# Minibinder design against a YceI-like protein

The target was the lipid/polyisoprenoid-binding YceI-like domain-containing protein from Amycolatopsis.

Target sequence: MPAETRFLPAAGDLALADPSSMDIDGRYTVRPGRCVTELTTRLFGIRWPHARLTVDHAVFTVSAEGATLAVELATASLRTPFPLPAKVVTGQGGLCAGESPSLGFTSDEVRIQDGVHITGRVAIGDSARDLVLDGELRHPERGHVILWLRGTLPPPRRPLRTGNPIVRLLARRPIRVEFAAEFVR

Starting minibinder: MITFEQKFRAKELEIEVFERSQESGEDLTKAYAAVERLQEAADDGDAAAMSKAIKLAEKYLNN

Here is the predicted structure of the unmutated complex.
């Protein structure tokens, strides 16, 4: 009568996977219109936008091998209300200089623990710059991930080629990066 | 905590307020104050302050 009632032979007991951990795995793409990327410099208590860019395509993956993030920004979508701060991004030697049609980020490592820490590279034409992003991942429901990430690009190693001293001063400041997006699977 | 919708709306308003102020050249002090409040509320994660900042920015754009 006592019996071995504790082991259901059903694979369910042996496969008691954490539903939330299994629910997060997958390949997520950015939801159109639910993303923002902004480059700013802080002056006088205000973050002054150098550029706002639309995300052309972004993919976030989570698997047993780890997580990855790839983002492609449309440089043609660049929106900036101020021509002098914009030259930090669009001027010769800047992030969107020349005729490059897009600006891309590719992660090297993604760590998800108490937040999100991502290291990777921003590709600009034929060159690249390291970028570290920190922030949070929200998983409000199955098939939905929200990333809110911040980072800082150091000043370029070479000064911008400009005769304008205001642009030269702005170009020596770190550029703050913000990326916020909803991803769906 | 602020929502993703509030964050997205705040970022839209920042650009619109900056653009309106550059096109008109009017009320620059009010424009910059509205942007500063949006940015402060976002940094603080304060949903109530964000709601007020959004209303202030919308008022600037509608007047």

Every structure and every effect on binding described here came from computation, with nothing measured experimentally.

## Trial 1: F4L

Leucine replaced the binder's Phe4, which lay in helix 1 against target Arg34, Ile146, Trp148, Ala180 and Ala181. The variant was a poorer predicted binder than the start, which remained the working design. It could not be placed reliably on the target, possibly because leucine filled less of this broad patch.

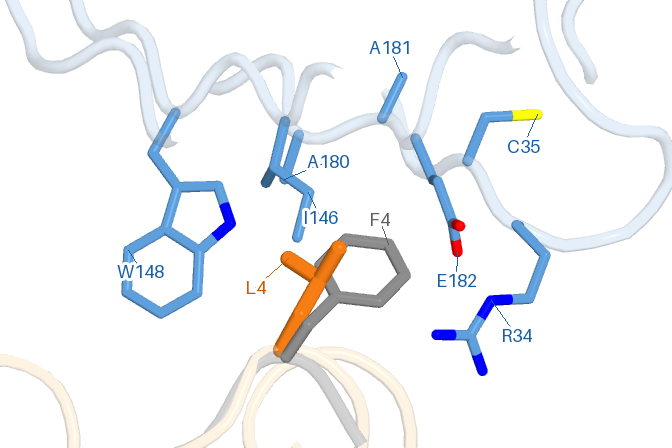
F4L laid onto the earlier pose, with the old side chain gray, the new one orange and target residues, including Arg34, Ile146 and Trp148, blue. Dashes in these pictures mark polar contacts in a single prediction; a bond that most other predictions lack is treated as absent in the text.

## Trial 2: F4Y/F18L/E19D

Along with Phe4, this trial changed helix 1 residues Phe18, which touched target Trp48, Pro49, Pro81 and Phe82, and Glu19, which met target Pro81 and formed a salt bridge with Arg79. The combination underperformed in silico. No dependable binding geometry emerged, and the loss could not be assigned to one mutation.

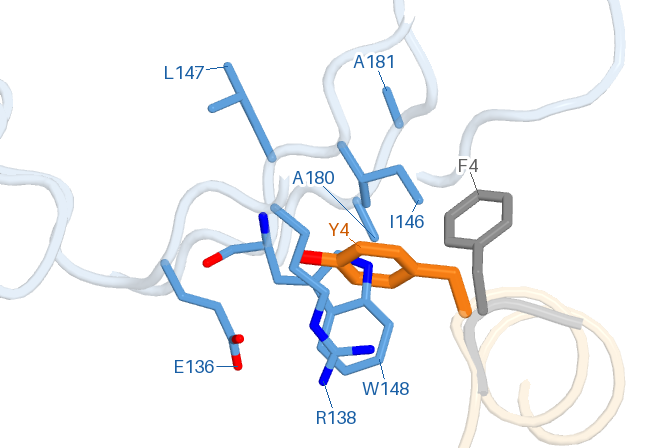
F4Y overlaid on the earlier pose, near target Ile146, Trp148 and Ala180.

## Trial 3: F18Y/D43E

The binder's Phe18 gained a hydroxyl, while Asp43, paired from helix 2 with target Arg47, grew by one methylene. This variant came out behind in the prediction. Its placement was uncertain, suggesting that retaining a ring and a negative charge was not enough.

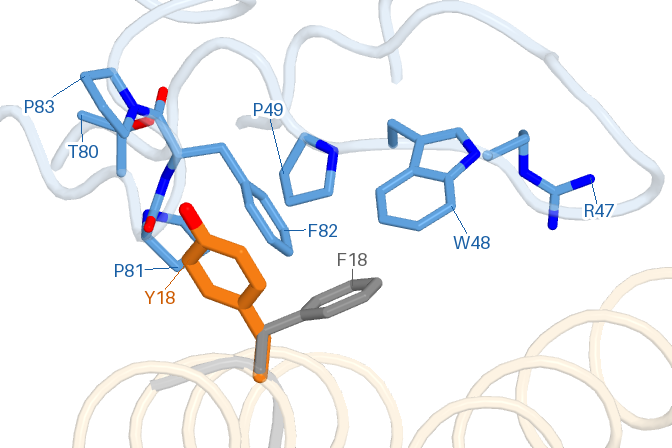
F18Y superimposed on the earlier pose, beside target Trp48, Pro49, Pro81 and Phe82.

## Trial 4: M1Q/T3W

Both mutations fell in the binder's N-terminal loop, where Met1 had no lasting contact and Thr3 only grazed target Trp148. The result was a poorer predicted binder. A bulky tryptophan may have crowded the interface edge, but there was no trustworthy complex to confirm it.

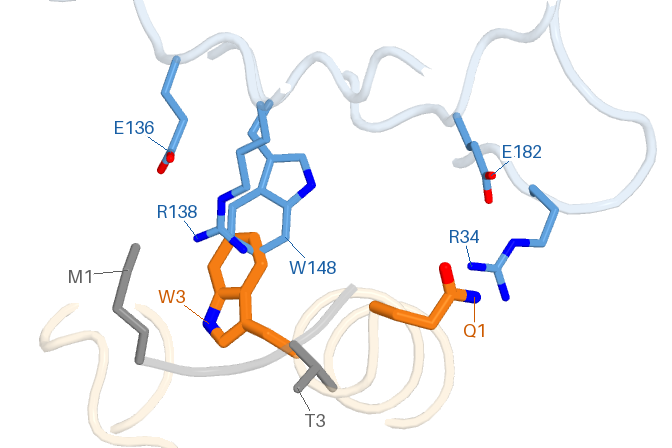
M1Q/T3W laid onto the earlier pose, near target Arg138 and Trp148.

## Trial 5: F8Y

Tyrosine replaced Phe8, a helix 1 residue resting on target Cys35. The mutant underperformed the working design in silico and had no well-defined bound position. As only a hydroxyl had been added, extra length or polarity was the likely problem.

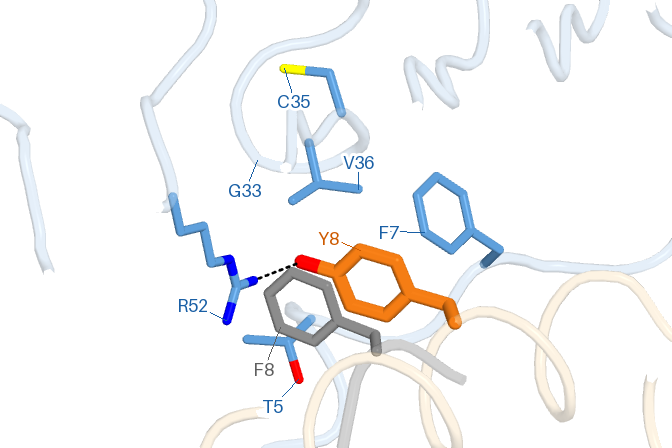
F8Y with target Gly33, Cys35 and Val36.

## Trial 6: F18E

Glutamate took the place of the binder's Phe18 among target Trp48, Pro49, Pro81 and Phe82. The prediction put this variant behind, so the starting sequence stayed the working design. No reliable contacts emerged, but these nonpolar rings probably offered a carboxylate little compensation for leaving water.

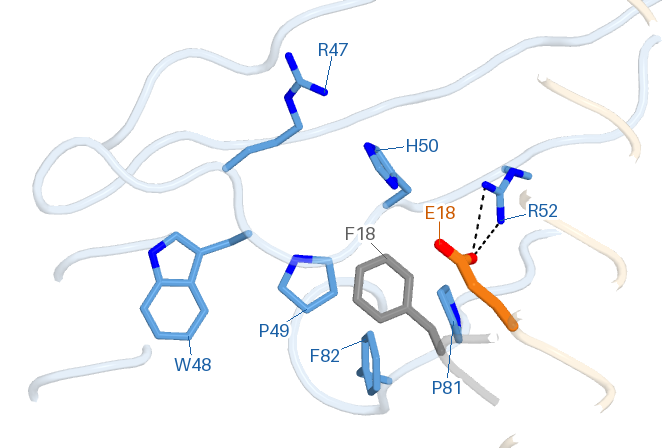
F18E with target Trp48, Pro49, Pro81 and Phe82.

## Trial 7: I15L/Q22N/T29S

In helix 1, Ile15 lay against target Arg52 and Arg79, and Gln22 against target Phe82; Thr29 in helix 2 had no steady partner. The triple mutant came out far ahead in the prediction and became the working design.

Leu15 kept the old contacts and also reached target Pro81. Asn22 hydrogen-bonded to that proline's backbone while still touching Phe82, and Ser29 remained unengaged. Elsewhere, binder Ile2 gained a backbone hydrogen bond with target Arg138. A closer fit around Pro81 plausibly helped, although no mutation was tested alone.

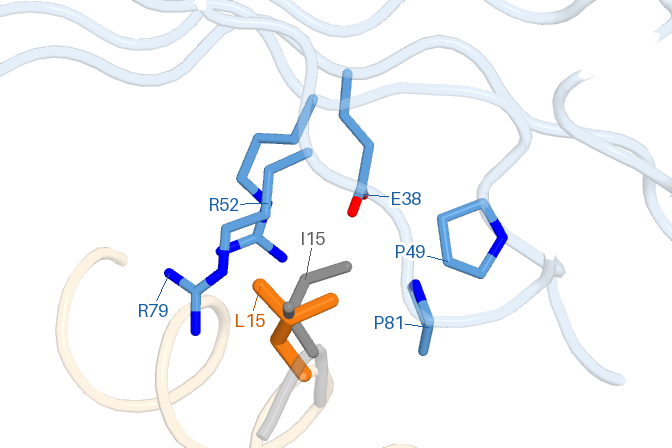
I15L with target Arg52, Arg79 and Pro81.

## Trial 8: F4L/L15I/E19K

This trial repeated F4L, reverted Leu15 beside target Pro81, and reversed the charge of Glu19, the partner of target Arg79. It produced a far poorer predicted binder. The complex was ill-defined; repulsion between Lys19 and the arginine may have contributed, as may either other change.

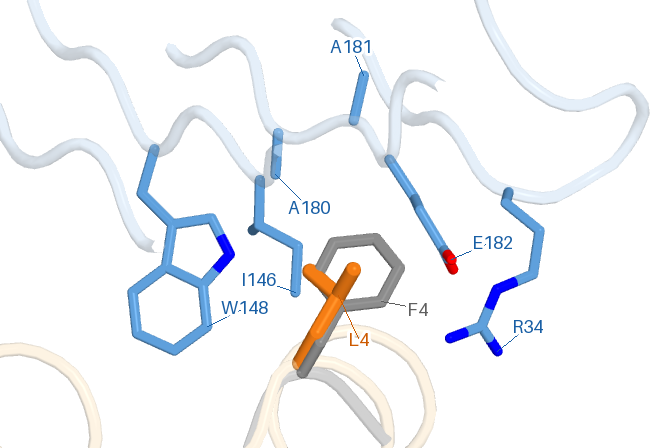
F4L from this variant on the earlier pose, near target Arg34, Ile146 and Trp148.

## Trial 9: F4L

F4L was next made alone in the working design, where Phe4 touched target Arg34, Ile146, Trp148, Ala180, Ala181 and Glu182. It underperformed by a wide margin in silico. Leu4 retained Ile146, Trp148 and Glu182 but lost the rest, while binder Phe8 picked up target Ala180. Leucine apparently could not span the surface that the flat ring had covered.

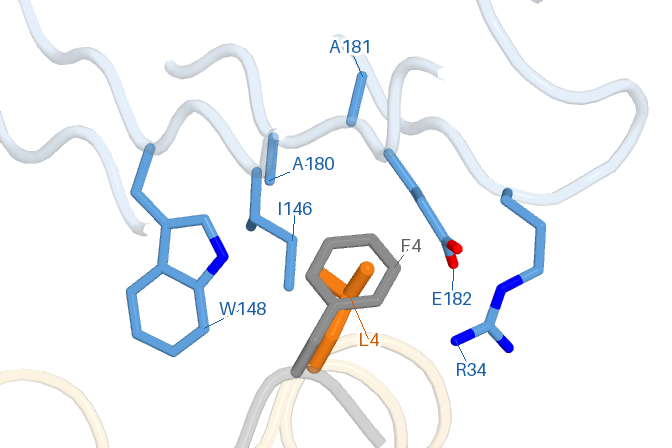
F4L with target Arg34, Ile146, Trp148, Ala180, Ala181 and Glu182.

## Trial 10: T3L/K11Y

The binder's Thr3 only brushed target Arg138 and Trp148. Its Lys11, in helix 1, formed salt bridges with target Glu38 and Glu178, touched Val36 and shared a backbone hydrogen bond with Arg52, though it sat near the like-charged Arg47. Replacing both left the variant far behind in the prediction. No credible arrangement emerged, and losing the positive charge between the glutamates was a plausible but unisolated cause.

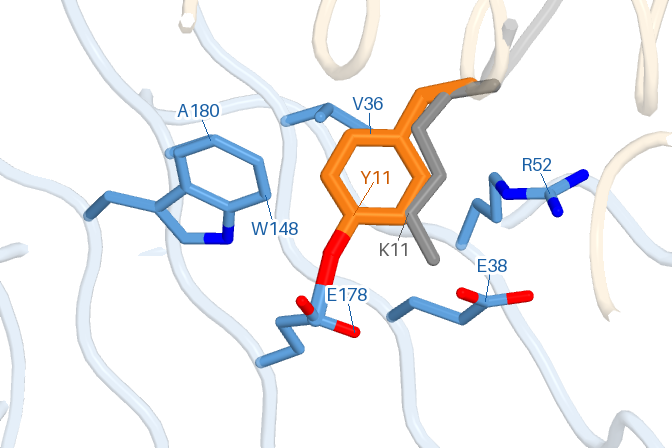
K11Y with target Val36, Glu38 and Glu178.

## Trial 11: K7R/F8P/Y32F

Before mutation, binder Lys7 touched target Trp148 and Ala180 and paired with Glu178, close to positively charged Arg150. Binder Phe8 met target Arg34 and Cys35, and Tyr32 in helix 2 met target Trp48. The variant was a far poorer predicted binder, with no settled position. Proline, lacking a backbone amide hydrogen, may have disrupted helix 1, though the effects could not be separated.

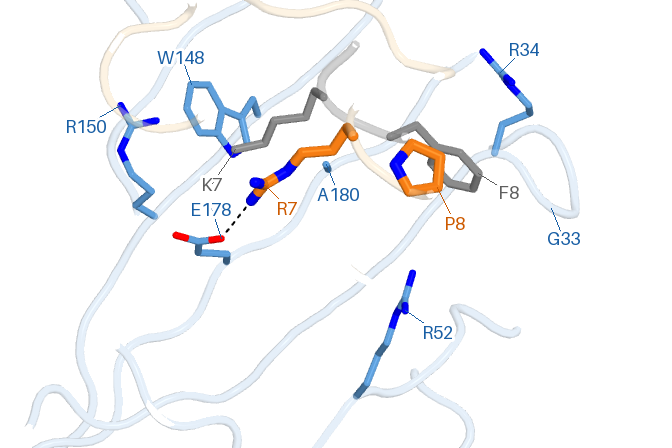
K7R/F8P with target Arg34, Trp148, Arg150 and Glu178.

## Trial 12: S21L

Leucine replaced Ser21, a helix 1 residue without a persistent target contact. The mutant outperformed the working design in silico and took its place. Leu21 had no steady partner either, but binder Tyr32 traded its contact with target Trp48 for a hydrogen bond to the backbone of target Phe44. The benefit was presumably indirect, perhaps reflecting leucine's greater tendency to form helices.

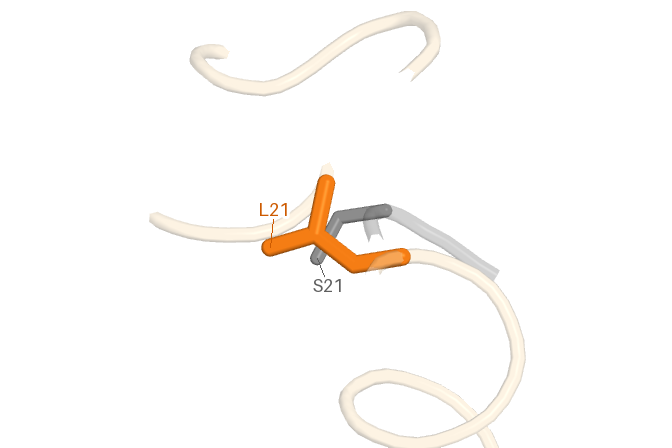
S21L, with no target residue close enough to be drawn.

## Trial 13: E19V

The binder's Glu19, salt-bridged to target Arg79, became valine. In the prediction this came out far behind. Val19 only skimmed target Pro81, and a new contact between binder Gln39 and target Ile46 did not compensate. The lost charge pair was the likeliest reason, possibly compounded by valine's poor fit in helices.

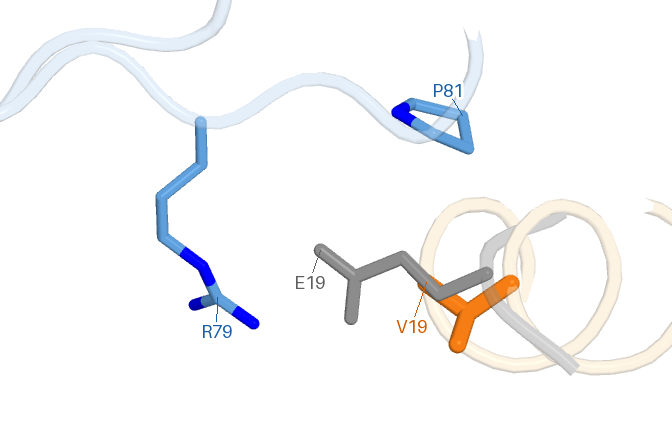
E19V with target Arg79 and Pro81.

## Trial 14: F8Y

Tyrosine was tried again at binder Phe8, which now touched target Arg34 and Cys35. It made a far poorer predicted binder. Once more the bound geometry was unresolved, reinforcing the inference that the hydroxyl was hard to accommodate.

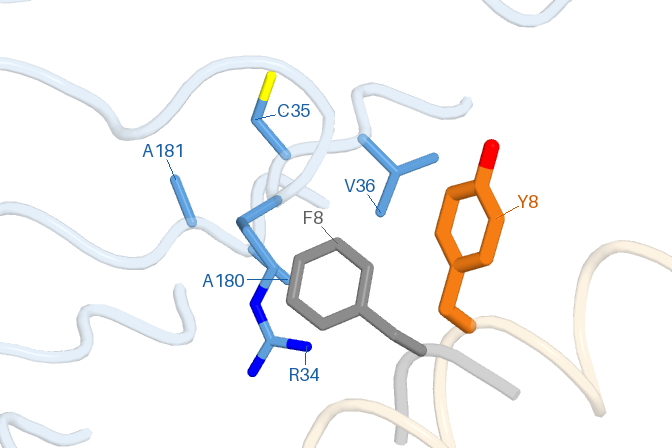
F8Y with target Arg34, Cys35 and Ala180.

## Trial 15: E19Y/N22W/Y32T

These mutations replaced binder Glu19, paired with target Arg79, and binder Asn22 and Tyr32, which hydrogen-bonded to the target backbone at Pro81 and Phe44 and touched Phe82 and Ile46, respectively. The variant underperformed heavily in silico. It could not be positioned with confidence, perhaps because several polar anchors were altered at once.

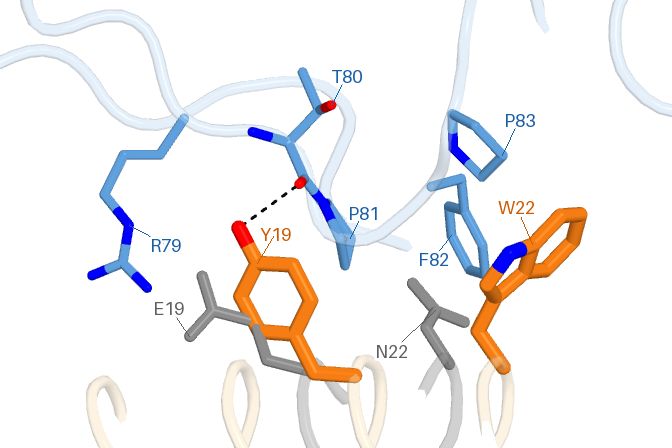
E19Y/N22W with target Arg79, Pro81 and Phe82.

## Trial 16: K7L/F8L

Leucines replaced binder Lys7, which lay on target Trp148 and paired with Glu178, and binder Phe8, next to target Arg34 and Cys35. This was a far better predicted binder, and both mutations entered the working design.

Leu7 kept Trp148 without the salt bridge, and Leu8 kept only Arg34. Binder Lys11, Glu19 and Ala42 gained contacts with target Val36, Pro81 and Trp148, respectively. The compact nonpolar pair may have let both helices seat better, though neither leucine could be credited individually.

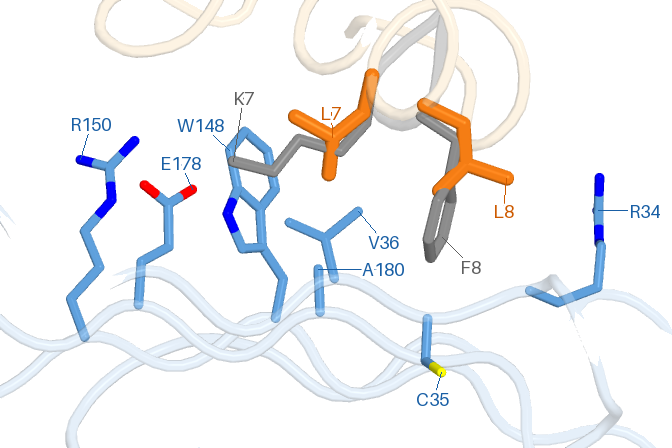
K7L/F8L with target Arg34, Cys35, Trp148 and Glu178.

## Trial 17: F4H/E5Q/L7M

Binder Phe4 now touched target Arg34, Ile146 and Ala180 through Glu182, binder Glu5 formed a salt bridge with Arg34, and binder Leu7 rested on target Trp148. Changing all three put the variant behind in the prediction.

His4 hydrogen-bonded to target Trp148 and the Arg34 backbone, keeping Ile146 and the alanines. Gln5 hydrogen-bonded to Arg34, and Met7 stayed on Trp148. Binder Leu8 gained target Cys35, while binder Ala42 lost Trp148. The new hydrogen bonds may not have repaid the loss of a charge pair and a nonpolar ring.

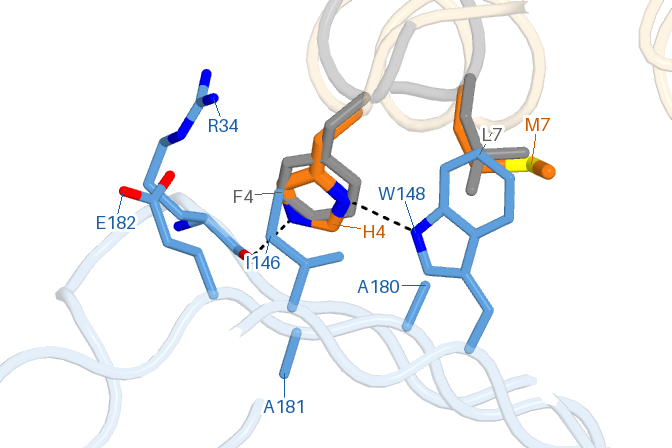
F4H/L7M with target Arg34, Ile146 and Trp148.

## Trial 18: F4D/V35Y/Q39L

Besides Phe4, this trial altered helix 2 residues Val35 and Gln39. Both touched target Ile146's counterpart across the interface, Ile46, and Gln39 also lay against target Arg47 and hydrogen-bonded to its backbone. The variant greatly underperformed in silico and yielded no convincing complex. Charge in a largely nonpolar patch, added bulk or the missing hydrogen bond could each have been responsible.

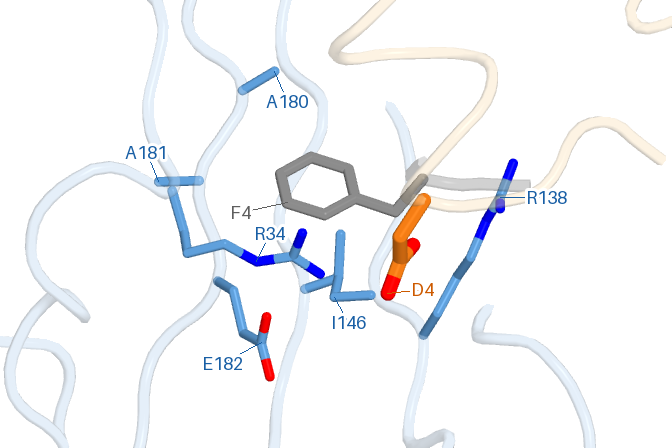
F4D overlaid on the earlier pose, near target Arg34, Ile146 and Glu182.

## The final design and what the predictions favored

The best design came from trial 16 and carried K7L/F8L/I15L/S21L/Q22N/T29S. It was a far better predicted binder than the start, with a confidently modelled interface.

Final sequence: MITFEQLLRAKELELEVFERLNESGEDLSKAYAAVERLQEAADDGDAAAMSKAIKLAEKYLNN

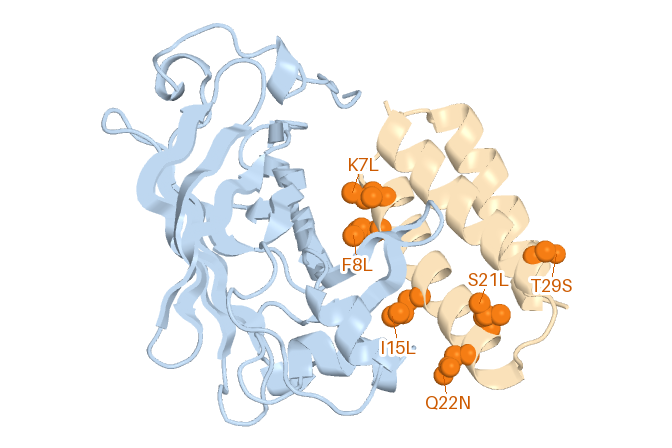
The whole final complex, with the target pale blue, the binder pale orange and side chains that differ from the start as orange spheres.

The predictions favored nonpolar contacts along binder helix 1: phenylalanine at 4 over target Ile146, Ala180 and Ala181, and at 18 among target Trp48, Pro49, Pro81 and Phe82. Leucines at binder positions 7, 8 and 15 were favored within combinations, and leucine at 21 helped without steady contact.

Polar groups accompanied this packing. The best-supported was binder Glu19, paired with target Arg79. Less directly supported were binder Glu5 opposite target Arg34, binder Lys11 between target Glu38 and Glu178, and binder Asp43 by target Arg47 and Arg150. The same held for binder Asn22, Tyr32 and Gln39, which hydrogen-bonded to the target backbone.

The clearest things to avoid, each disfavored alone in the predictions, were leucine at binder position 4, tyrosine at 8, glutamate at 18 and valine at 19.